# A minibinder for an Aquabacterium outer membrane protein with a beta-barrel domain

Target sequence: MMSVASAQLYLGGGMGQARLKLDCSDVVLCDKTDTGGKGYVGYQITPVLALEGTYFNFGKATRKGPGGSASLKSTAIGVGVAGRAEVYKRVTVVGRPGLVTVEAKGAVNAATLVGTSNSSTPQVYFGAAAEVALVKNVKGFAVAHFSKTELDGESGSVRLVTVGLQYGF

Starting binder: LEALLERLKRGNPDFGERAEKRIKGKSPKEAMNAFFEAFWEYLDEVEDEDEAKNFATILVALAELFVLYIEAAEEAN

Folding the sequences together gives this model.
Amino acid sequence: MMSVASAQLYLGGGMGQARLKLDCSDVVLCDKTDTGGKGYVGYQITPVLALEGTYFNFGKATRKGPGGSASLKSTAIGVGVAGRAEVYKRVTVVGRPGLVTVEAKGAVNAATLVGTSNSSTPQVYFGAAAEVALVKNVKGFAVAHFSKTELDGESGSVRLVTVGLQYGF
Amino acid sequence: LEALLERLKRGNPDFGERAEKRIKGKSPKEAMNAFFEAFWEYLDEVEDEDEAKNFATILVALAELFVLYIEAAEEAN
Repeated sequence: MMSVASAQLYLGGGMGQARLKLDCSDVVLCDKTDTGGKGYVGYQITPVLALEGTYFNFGKATRKGPGGSASLKSTAIGVGVAGRAEVYKRVTVVGRPGLVTVEAKGAVNAATLVGTSNSSTPQVYFGAAAEVALVKNVKGFAVAHFSKTELDGESGSVRLVTVGLQYGF
Repeated sequence: LEALLERLKRGNPDFGERAEKRIKGKSPKEAMNAFFEAFWEYLDEVEDEDEAKNFATILVALAELFVLYIEAAEEAN
């Protein structure tokens, strides 16, 4: 009971939209945006500094063309640091640099090749967020998250914008 | 909501005008969707790696809108 009061655990989660930057100039169907989300647990060390473990779901991007189709589903898990600065009453801005392992699952369905591919690559991430106090122990947040995904030597930028709730114990 | 839009327009006039056009006259749920659409348009047009303060103003507004949405949902039961 008292051990919880000396350092603050928090748990957060949210949903929003993820966007993968894809080249759509040569495709019949291009799906750049999908529903995504994040979930995280954090440990507040000081009023400014926290450690976080986080999970990202970047959704699925699909590329279709004359020769067939390809899709890429990306998720990530990792750790990072959160730095917080209160900008005015009830409102805090957060910077979140860290490292993730990004898993990418690709599927190819073409006349010459049908198959799947998987990767797990280390990537950096950065998140910019705002937190607004809602009630005791609960904050609402919005975050823009930036990272990358990679499969078979090709890489692309991933952006995720989410809103959600954070609960402090 | 009006105070939120005025703060947003003061901090980022270009984005604030776009967001207001999309949000005006909409329900809280529709306002959230409209804000996301405006933000993605902004991100597509901004090619430079802008400083966090440009995004911070937008993210604060989005977080406040989400809190208003949650408060409205609780009142409706």

All structures and binding changes here are computed predictions, and none has been confirmed by measurement.

## Binder helices against the target's strands

Problem: Binder Phe36 contacts target Gly16, Gln17 and Val161, Phe66 covers target Val163, Gly164 and Leu165, and Ile70 grazes target Leu134. What does Phe36→Trp + Phe66→Leu + Ile70→Val do?

Solution: The mutant is predicted to be deleterious, so the starting design remains the parent. No reliable binding arrangement emerges, and the responsible substitution cannot be identified.

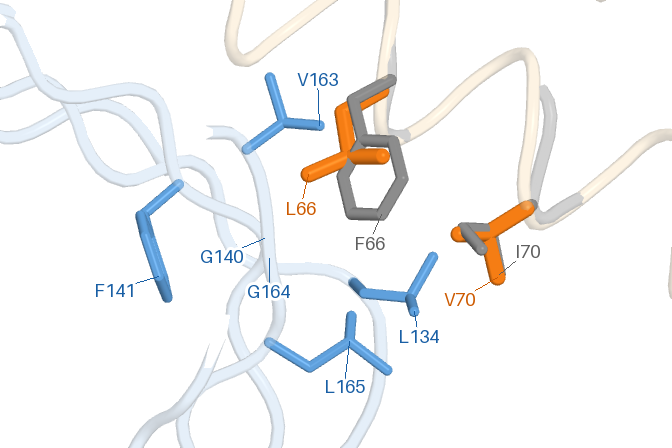
Phe66→Leu + Ile70→Val overlaid on the parent's pose near target Leu134, Val163 and Leu165, with old side chains gray, new ones orange and target residues blue. Here and below, any dashes link polar atoms that lie close in one sampled model; some don't hold up in repeat predictions, and the text doesn't count them.

Problem: Binder Leu59 lies across target Ala128, Ala129 and Ala142 to Ala144, while Lys21 has no lasting contact. How does Lys21→Arg + Leu59→Val + Phe66→Val fare?

Solution: It is expected to reduce affinity, and its placement is uncertain. Shrinking two interface side chains together may leave too little nonpolar surface to bury.

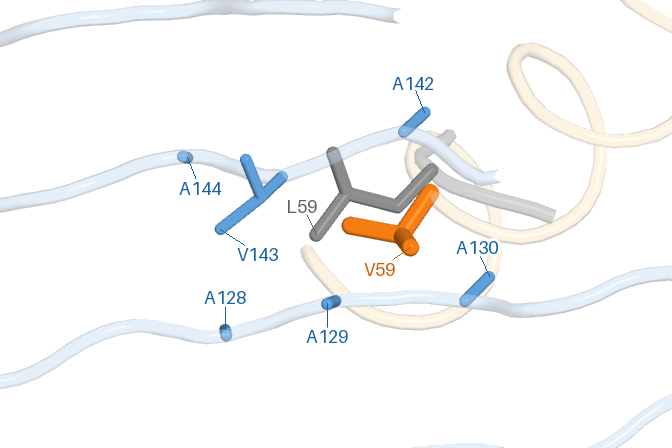
Leu59→Val overlaid on the parent's pose near target Ala128, Ala142 and Ala144.

Problem: Binder Ala56 just reaches target Val93. What if it grows while the same two helix 4 contacts change, in Ala56→Ile + Leu59→Met + Phe66→Leu?

Solution: The combination is predicted to be deleterious, again without a dependable pose. Loss of the Phe66 ring is common to these mutants, making it a suspect.

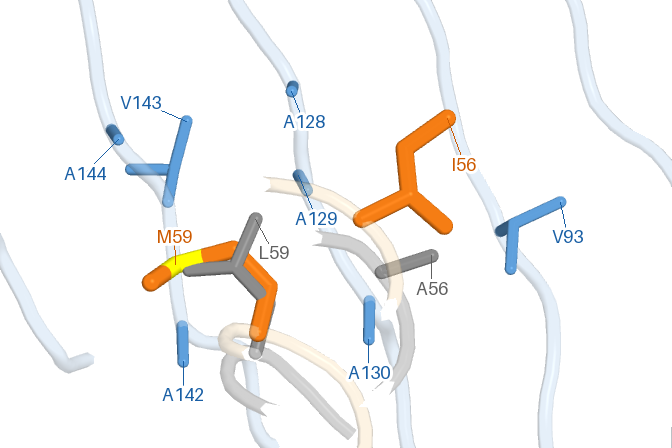
Leu59→Met + Ala56→Ile near target Val93, Ala128 and Ala142.

Problem: Binder Glu64 brushes target Val91 and Val132. What follows from Ala56→Arg + Leu59→Ile + Glu64→Gln, all on helix 4?

Solution: Reduced affinity is expected, with no clear docking position. Arginine may be a poor neighbor for the nonpolar target Val93.

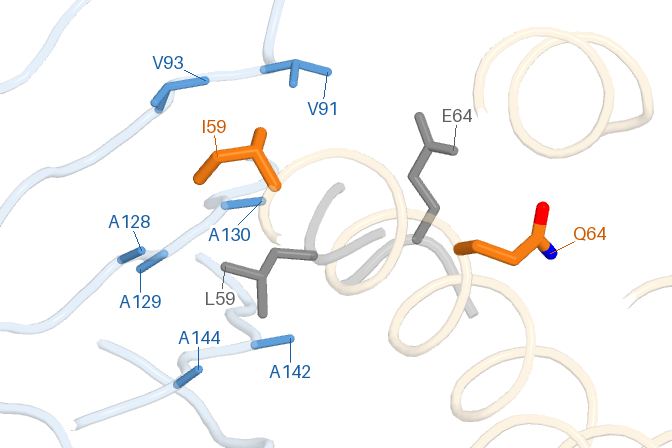
Leu59→Ile + Glu64→Gln near target Val91, Ala128 and Ala142.

Problem: Binder Phe36 rests by target Gln17 and Val161, and Ala73 has no regular partner. What is the effect of Phe36→Tyr + Ala73→Glu?

Solution: This pair is predicted to be deleterious. Its pose is unresolved, so contacts offer no explanation.

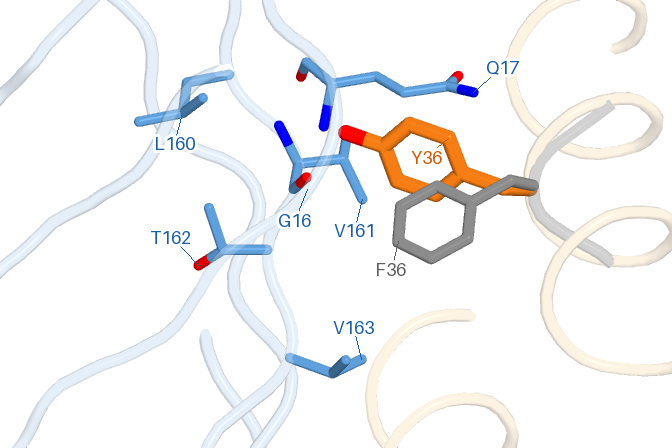
Phe36→Tyr overlaid on the parent's pose near target Gly16, Gln17 and Val161.

## The ends of helix 4 and the face of helix 3

Problem: Binder Ala52 and Asn54 make no stable contact, whereas Leu59 covers the target's alanine-rich patch. How does Ala52→Phe + Asn54→Lys + Leu59→Thr compare?

Solution: The mutant is expected to enhance affinity and becomes the parent. Phe52 spreads over target Val93, Val94, Gly95, Phe126 and Ala128. Thr59 keeps target Ala129, Ala142 and Val143, and Lys54 stays unengaged. Binder Arg7 and Leu43 also pick up target Tyr88 and Phe146, respectively. The new ring plausibly drives the gain, since glycine and alanine leave room for it to lie against the sheet.

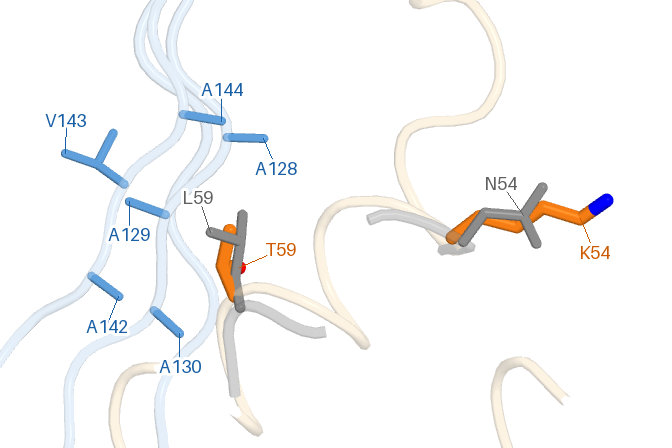
Leu59→Thr + Asn54→Lys near target Ala129, Ala142 and Val143.

Problem: Binder Met32 sits on target Val163, and Ile70 skims target Leu134 and Leu165. What about Met32→Glu + Ile70→Leu?

Solution: It is predicted to be strongly deleterious, with no trustworthy pose. Burying a carboxylate against valine would be costly, which makes Glu32 the likelier cause.

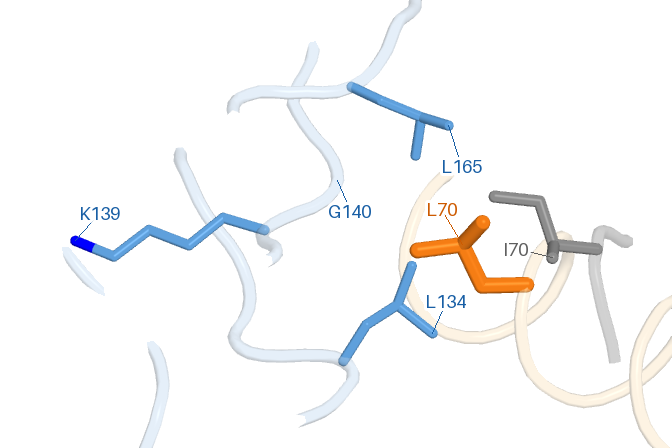
Ile70→Leu overlaid on the parent's pose near target Leu134 and Leu165.

Problem: Binder Met32 meets target Val163, Phe36 meets target Gln17, Val161 and Val163, and Glu75 has no steady partner. What does Met32→Phe + Phe36→Tyr + Glu75→Ala do?

Solution: The set is predicted to be beneficial and is carried forward. Phe32 retains target Val163, Tyr36 hydrogen-bonds to the backbone of target Gln17 and Val161, and Ala75 stays free. Binder Glu64 and Ile70 settle onto the target, while Trp40 loses its hydrogen bond to target Gln17 and Ala56 loosens from target Val93. The hydroxyl may help fix the ring in place, but Tyr36 also appeared in a deleterious mutant, so context seems to matter.

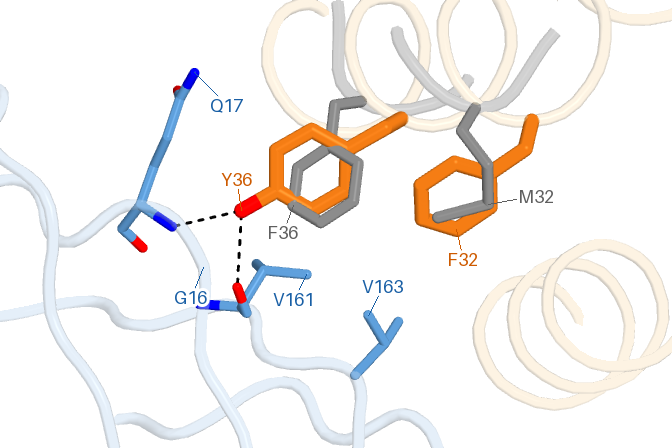
Phe36→Tyr + Met32→Phe near target Gln17, Val161 and Val163.

## The valine-rich surface and the Arg159 strand

Problem: Binder Ala56 grazes target Val93 and Ala128, Glu64 leans on target Val91, and Val67 contacts target Val132 and Leu134. How does Ala56→Leu + Glu64→Val + Val67→Thr fare?

Solution: Affinity is expected to fall sharply, and the binder finds no well-defined position. Thr67 may place a hydroxyl among side chains that cannot hydrogen-bond to it.

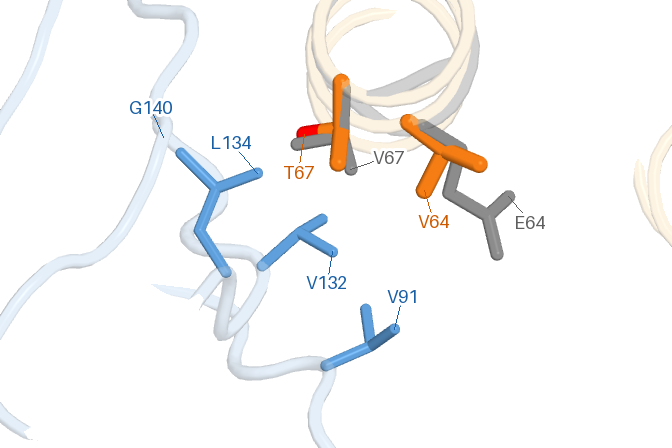
Val67→Thr + Glu64→Val overlaid on the parent's pose near target Val91, Val132 and Leu134.

Problem: Binder Trp40 spans target Gln17, Arg19 and Arg159 to Val161, and Phe66 covers target Val163 and Gly164. What results from Trp40→Asp + Phe66→Ala?

Solution: A strongly deleterious effect is predicted, without a credible pose. Aspartate could pair with an arginine, but that probably cannot replace the packing of two large rings.

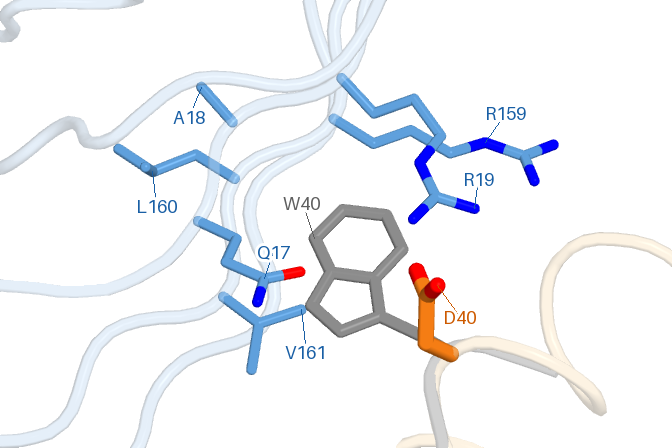
Trp40→Asp overlaid on the parent's pose near target Arg19, Arg159 and Val161.

Problem: Binder Phe32 touches target Val163. Leu43 touches target Phe146 and has a backbone hydrogen bond with target Arg159. What does Phe32→Met + Leu43→Ile do?

Solution: It is expected to reduce affinity greatly, leaving the pose in doubt. Methionine may cover the valine less well, or isoleucine's branch near the backbone may disturb helix 3.

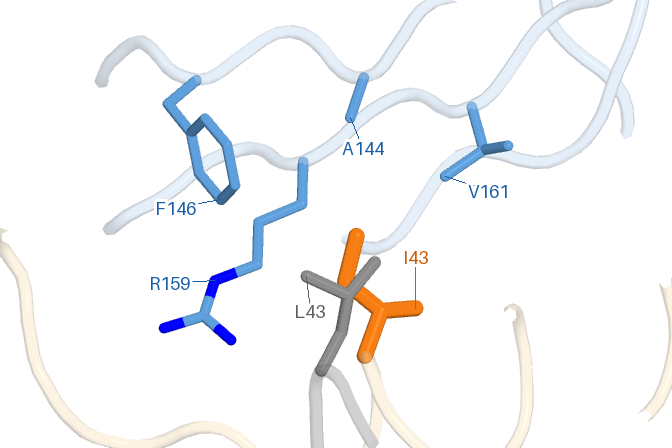
Leu43→Ile near target Phe146 and Arg159.

## Around target Phe146 and Val161

Problem: Binder Asp50, in a loop, has no consistent contact, Phe55 meets target Phe146, and Ile70 meets target Leu134. How does Asp50→Ile + Phe55→Ile + Ile70→Leu compare?

Solution: The mutant is predicted to be strongly beneficial and takes over as parent. Ile50 reaches target Phe146, Ile55 contacts both target Phe146 and Ala128, and Leu70 only brushes target Leu134 and Leu165. A nonpolar cluster around the target's ring is the likely reason, although no substitution is tested alone.

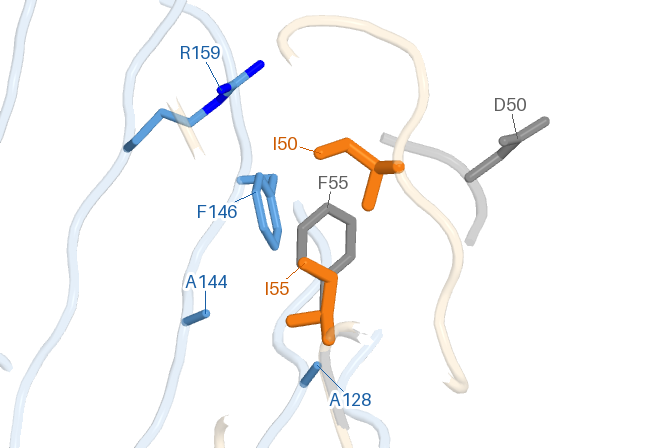
Phe55→Ile + Asp50→Ile near target Ala128 and Phe146.

Problem: Binder Leu43 and Ile55 flank target Phe146, while Leu70 lies lightly by target Leu134 and Leu165. What follows from Leu43→Tyr + Ile55→Thr + Leu70→Asp?

Solution: A large reduction in affinity is expected. Tyr43 and Thr55 keep their predecessors' partners, but Asp70 disengages. Binder Arg7 loses target Tyr88, Trp40 loses target Leu160, and Tyr36 loses its hydrogen bond to target Gln17. Polar groups probably suit these greasy patches poorly, even where contact persists.

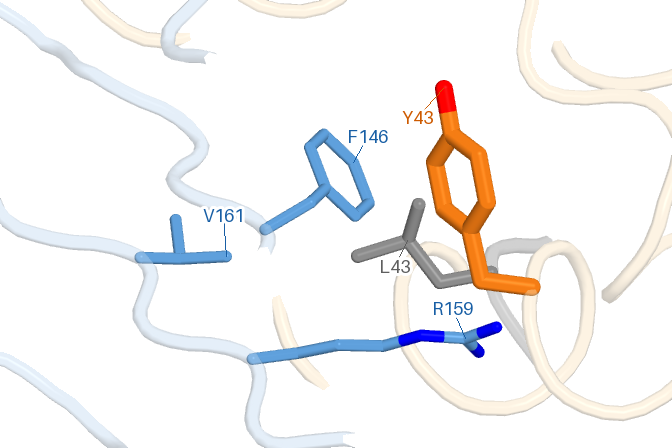
Leu43→Tyr near target Phe146 and Arg159.

Problem: Binder Tyr36 hydrogen-bonds to the backbone of target Gln17 and Val161, and Phe39 rests on target Ala144 and Val161. What about Tyr36→His + Phe39→His?

Solution: The pair is predicted to be highly deleterious. His36 keeps only target Gln17, without the hydrogen bonds, and His39 only target Val161, though binder Thr59 gains target Val143. The smaller, more polar rings seem unable to cover the same surface.

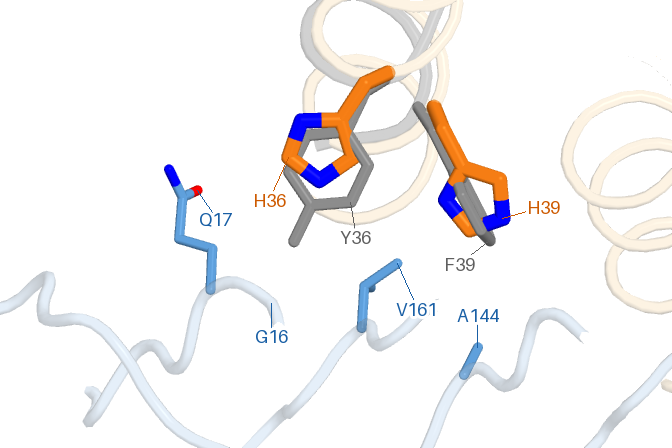
Tyr36→His + Phe39→His near target Gln17, Ala144 and Val161.

## The periphery and the Val163 patch

Problem: Neither binder Leu1 nor Leu68 contacts the target consistently. What does Leu1→Met + Leu68→Arg do?

Solution: It is expected to enhance affinity and becomes the parent. Neither new residue engages the target, so contacts do not explain the gain.

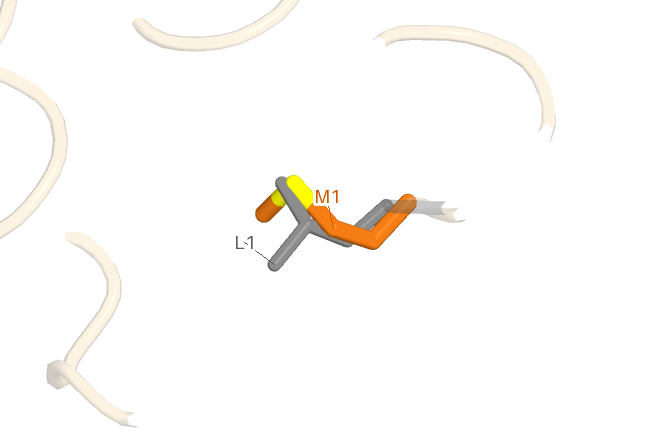
Leu1→Met, with no target residue close enough to be drawn.

Problem: Binder Phe32 lies on target Val163, and Ala63 fits against target Ala130 and Phe141. How does Phe32→Pro + Ala63→Val fare?

Solution: The prediction is strongly deleterious. Pro32 leaves the target, and binder Asp48 loses its salt bridge to target Arg159. Val63 adds target Val132 and Ala142, and binder Phe52 and Thr59 also gain contacts. Proline may distort helix 3, or valine may crowd a close fit.

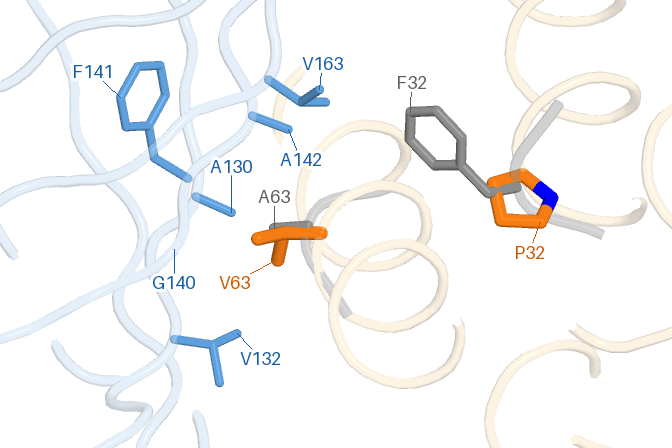
Ala63→Val + Phe32→Pro near target Ala130, Phe141 and Val163.

Problem: Binder Glu47 has a backbone hydrogen bond with target Arg159, Ala56 skims target Val93, and Leu62 contacts target Ala142 and Val163. What results from Glu47→Lys + Ala56→Leu + Leu62→Phe?

Solution: The mutant is predicted to be neutral, and the parent stays. Lys47 preserves the backbone bond, Leu56 engages target Val93 and Ala128, and Phe62 adds target Val161. Binder Thr59 and Ala63 gain target Ala142, but Phe39, Trp40 and Phe52 each give up some packing. The added bulk seems to redistribute contact without a net gain.

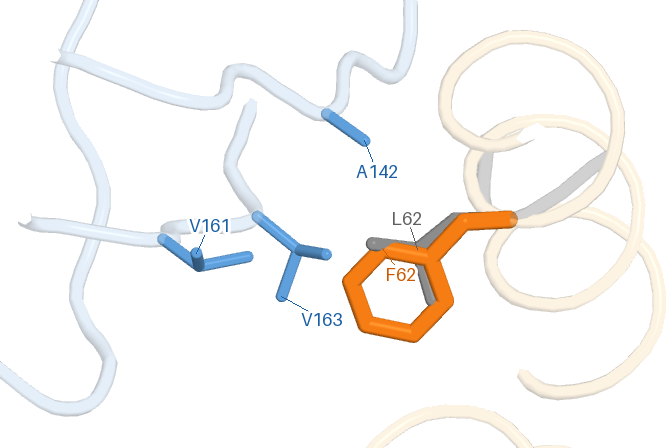
Leu62→Phe near target Ala142, Val161 and Val163.

Problem: Binder Arg7 leans on target Tyr88, Phe32 on target Val163, and Ala56 just reaches target Val93. What does Arg7→Ile + Phe32→Leu + Ala56→Ser do?

Solution: Reduced affinity is expected. Ile7 and Ser56 keep similar contacts, while Leu32 no longer holds target Val163, which plausibly accounts for the loss.

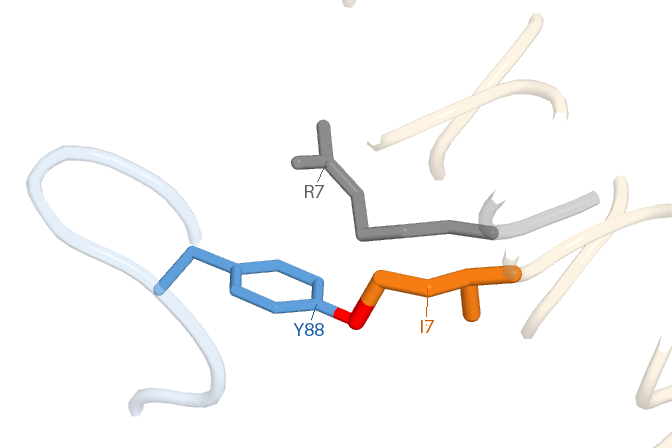
Arg7→Ile beside target Tyr88.

## The whole interface

The best design is the parent established by Leu1→Met + Leu68→Arg, and it is predicted to bind far better than the start. It also carries Met32→Phe + Phe36→Tyr + Asp50→Ile + Ala52→Phe + Asn54→Lys + Phe55→Ile + Leu59→Thr + Ile70→Leu + Glu75→Ala.

Final binder: MEALLERLKRGNPDFGERAEKRIKGKSPKEAFNAFYEAFWEYLDEVEDEIEFKKIATITVALAELFVRYLEAAEAAN

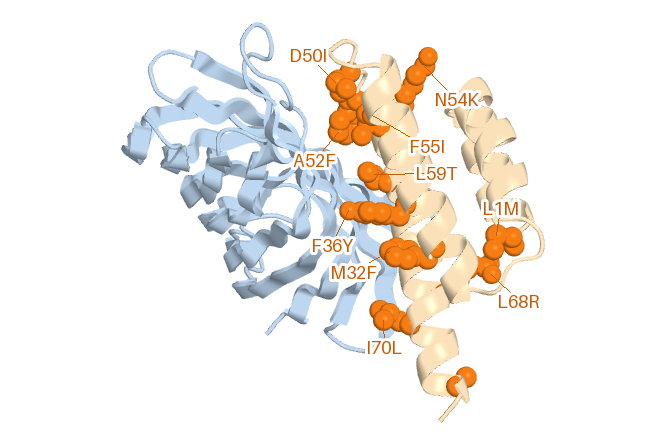
The final complex, with the target pale blue, the binder pale orange and side chains that differ from the start as orange spheres.

The predictions favor broad nonpolar coverage of the target's strands, though combined substitutions leave individual preferences uncertain. On binder helix 3, they favor aromatic residues: Phe32 on target Val163, Tyr36 bonding to the target's backbone, Phe39 over target Ala144 and Val161, and Trp40 between target Arg19 and Arg159. Binder Asp44 and Asp48 form salt bridges with those arginines.

Around target Phe146, they favor aliphatic binder residues Leu43, Ile50 and Ile55. On binder helix 4, they favor rings at 52 and 66, near target Gly95 and Gly164, compact Thr59 and Ala63 where the helix runs close to the sheet, and nonpolar Val60, Leu62 and Val67.

They disfavor shrinking the aromatic anchors, putting proline in helix 3, and placing charged or more polar groups at binder positions 32, 39, 55 and 67. Extra contacts alone do not ensure a predicted gain.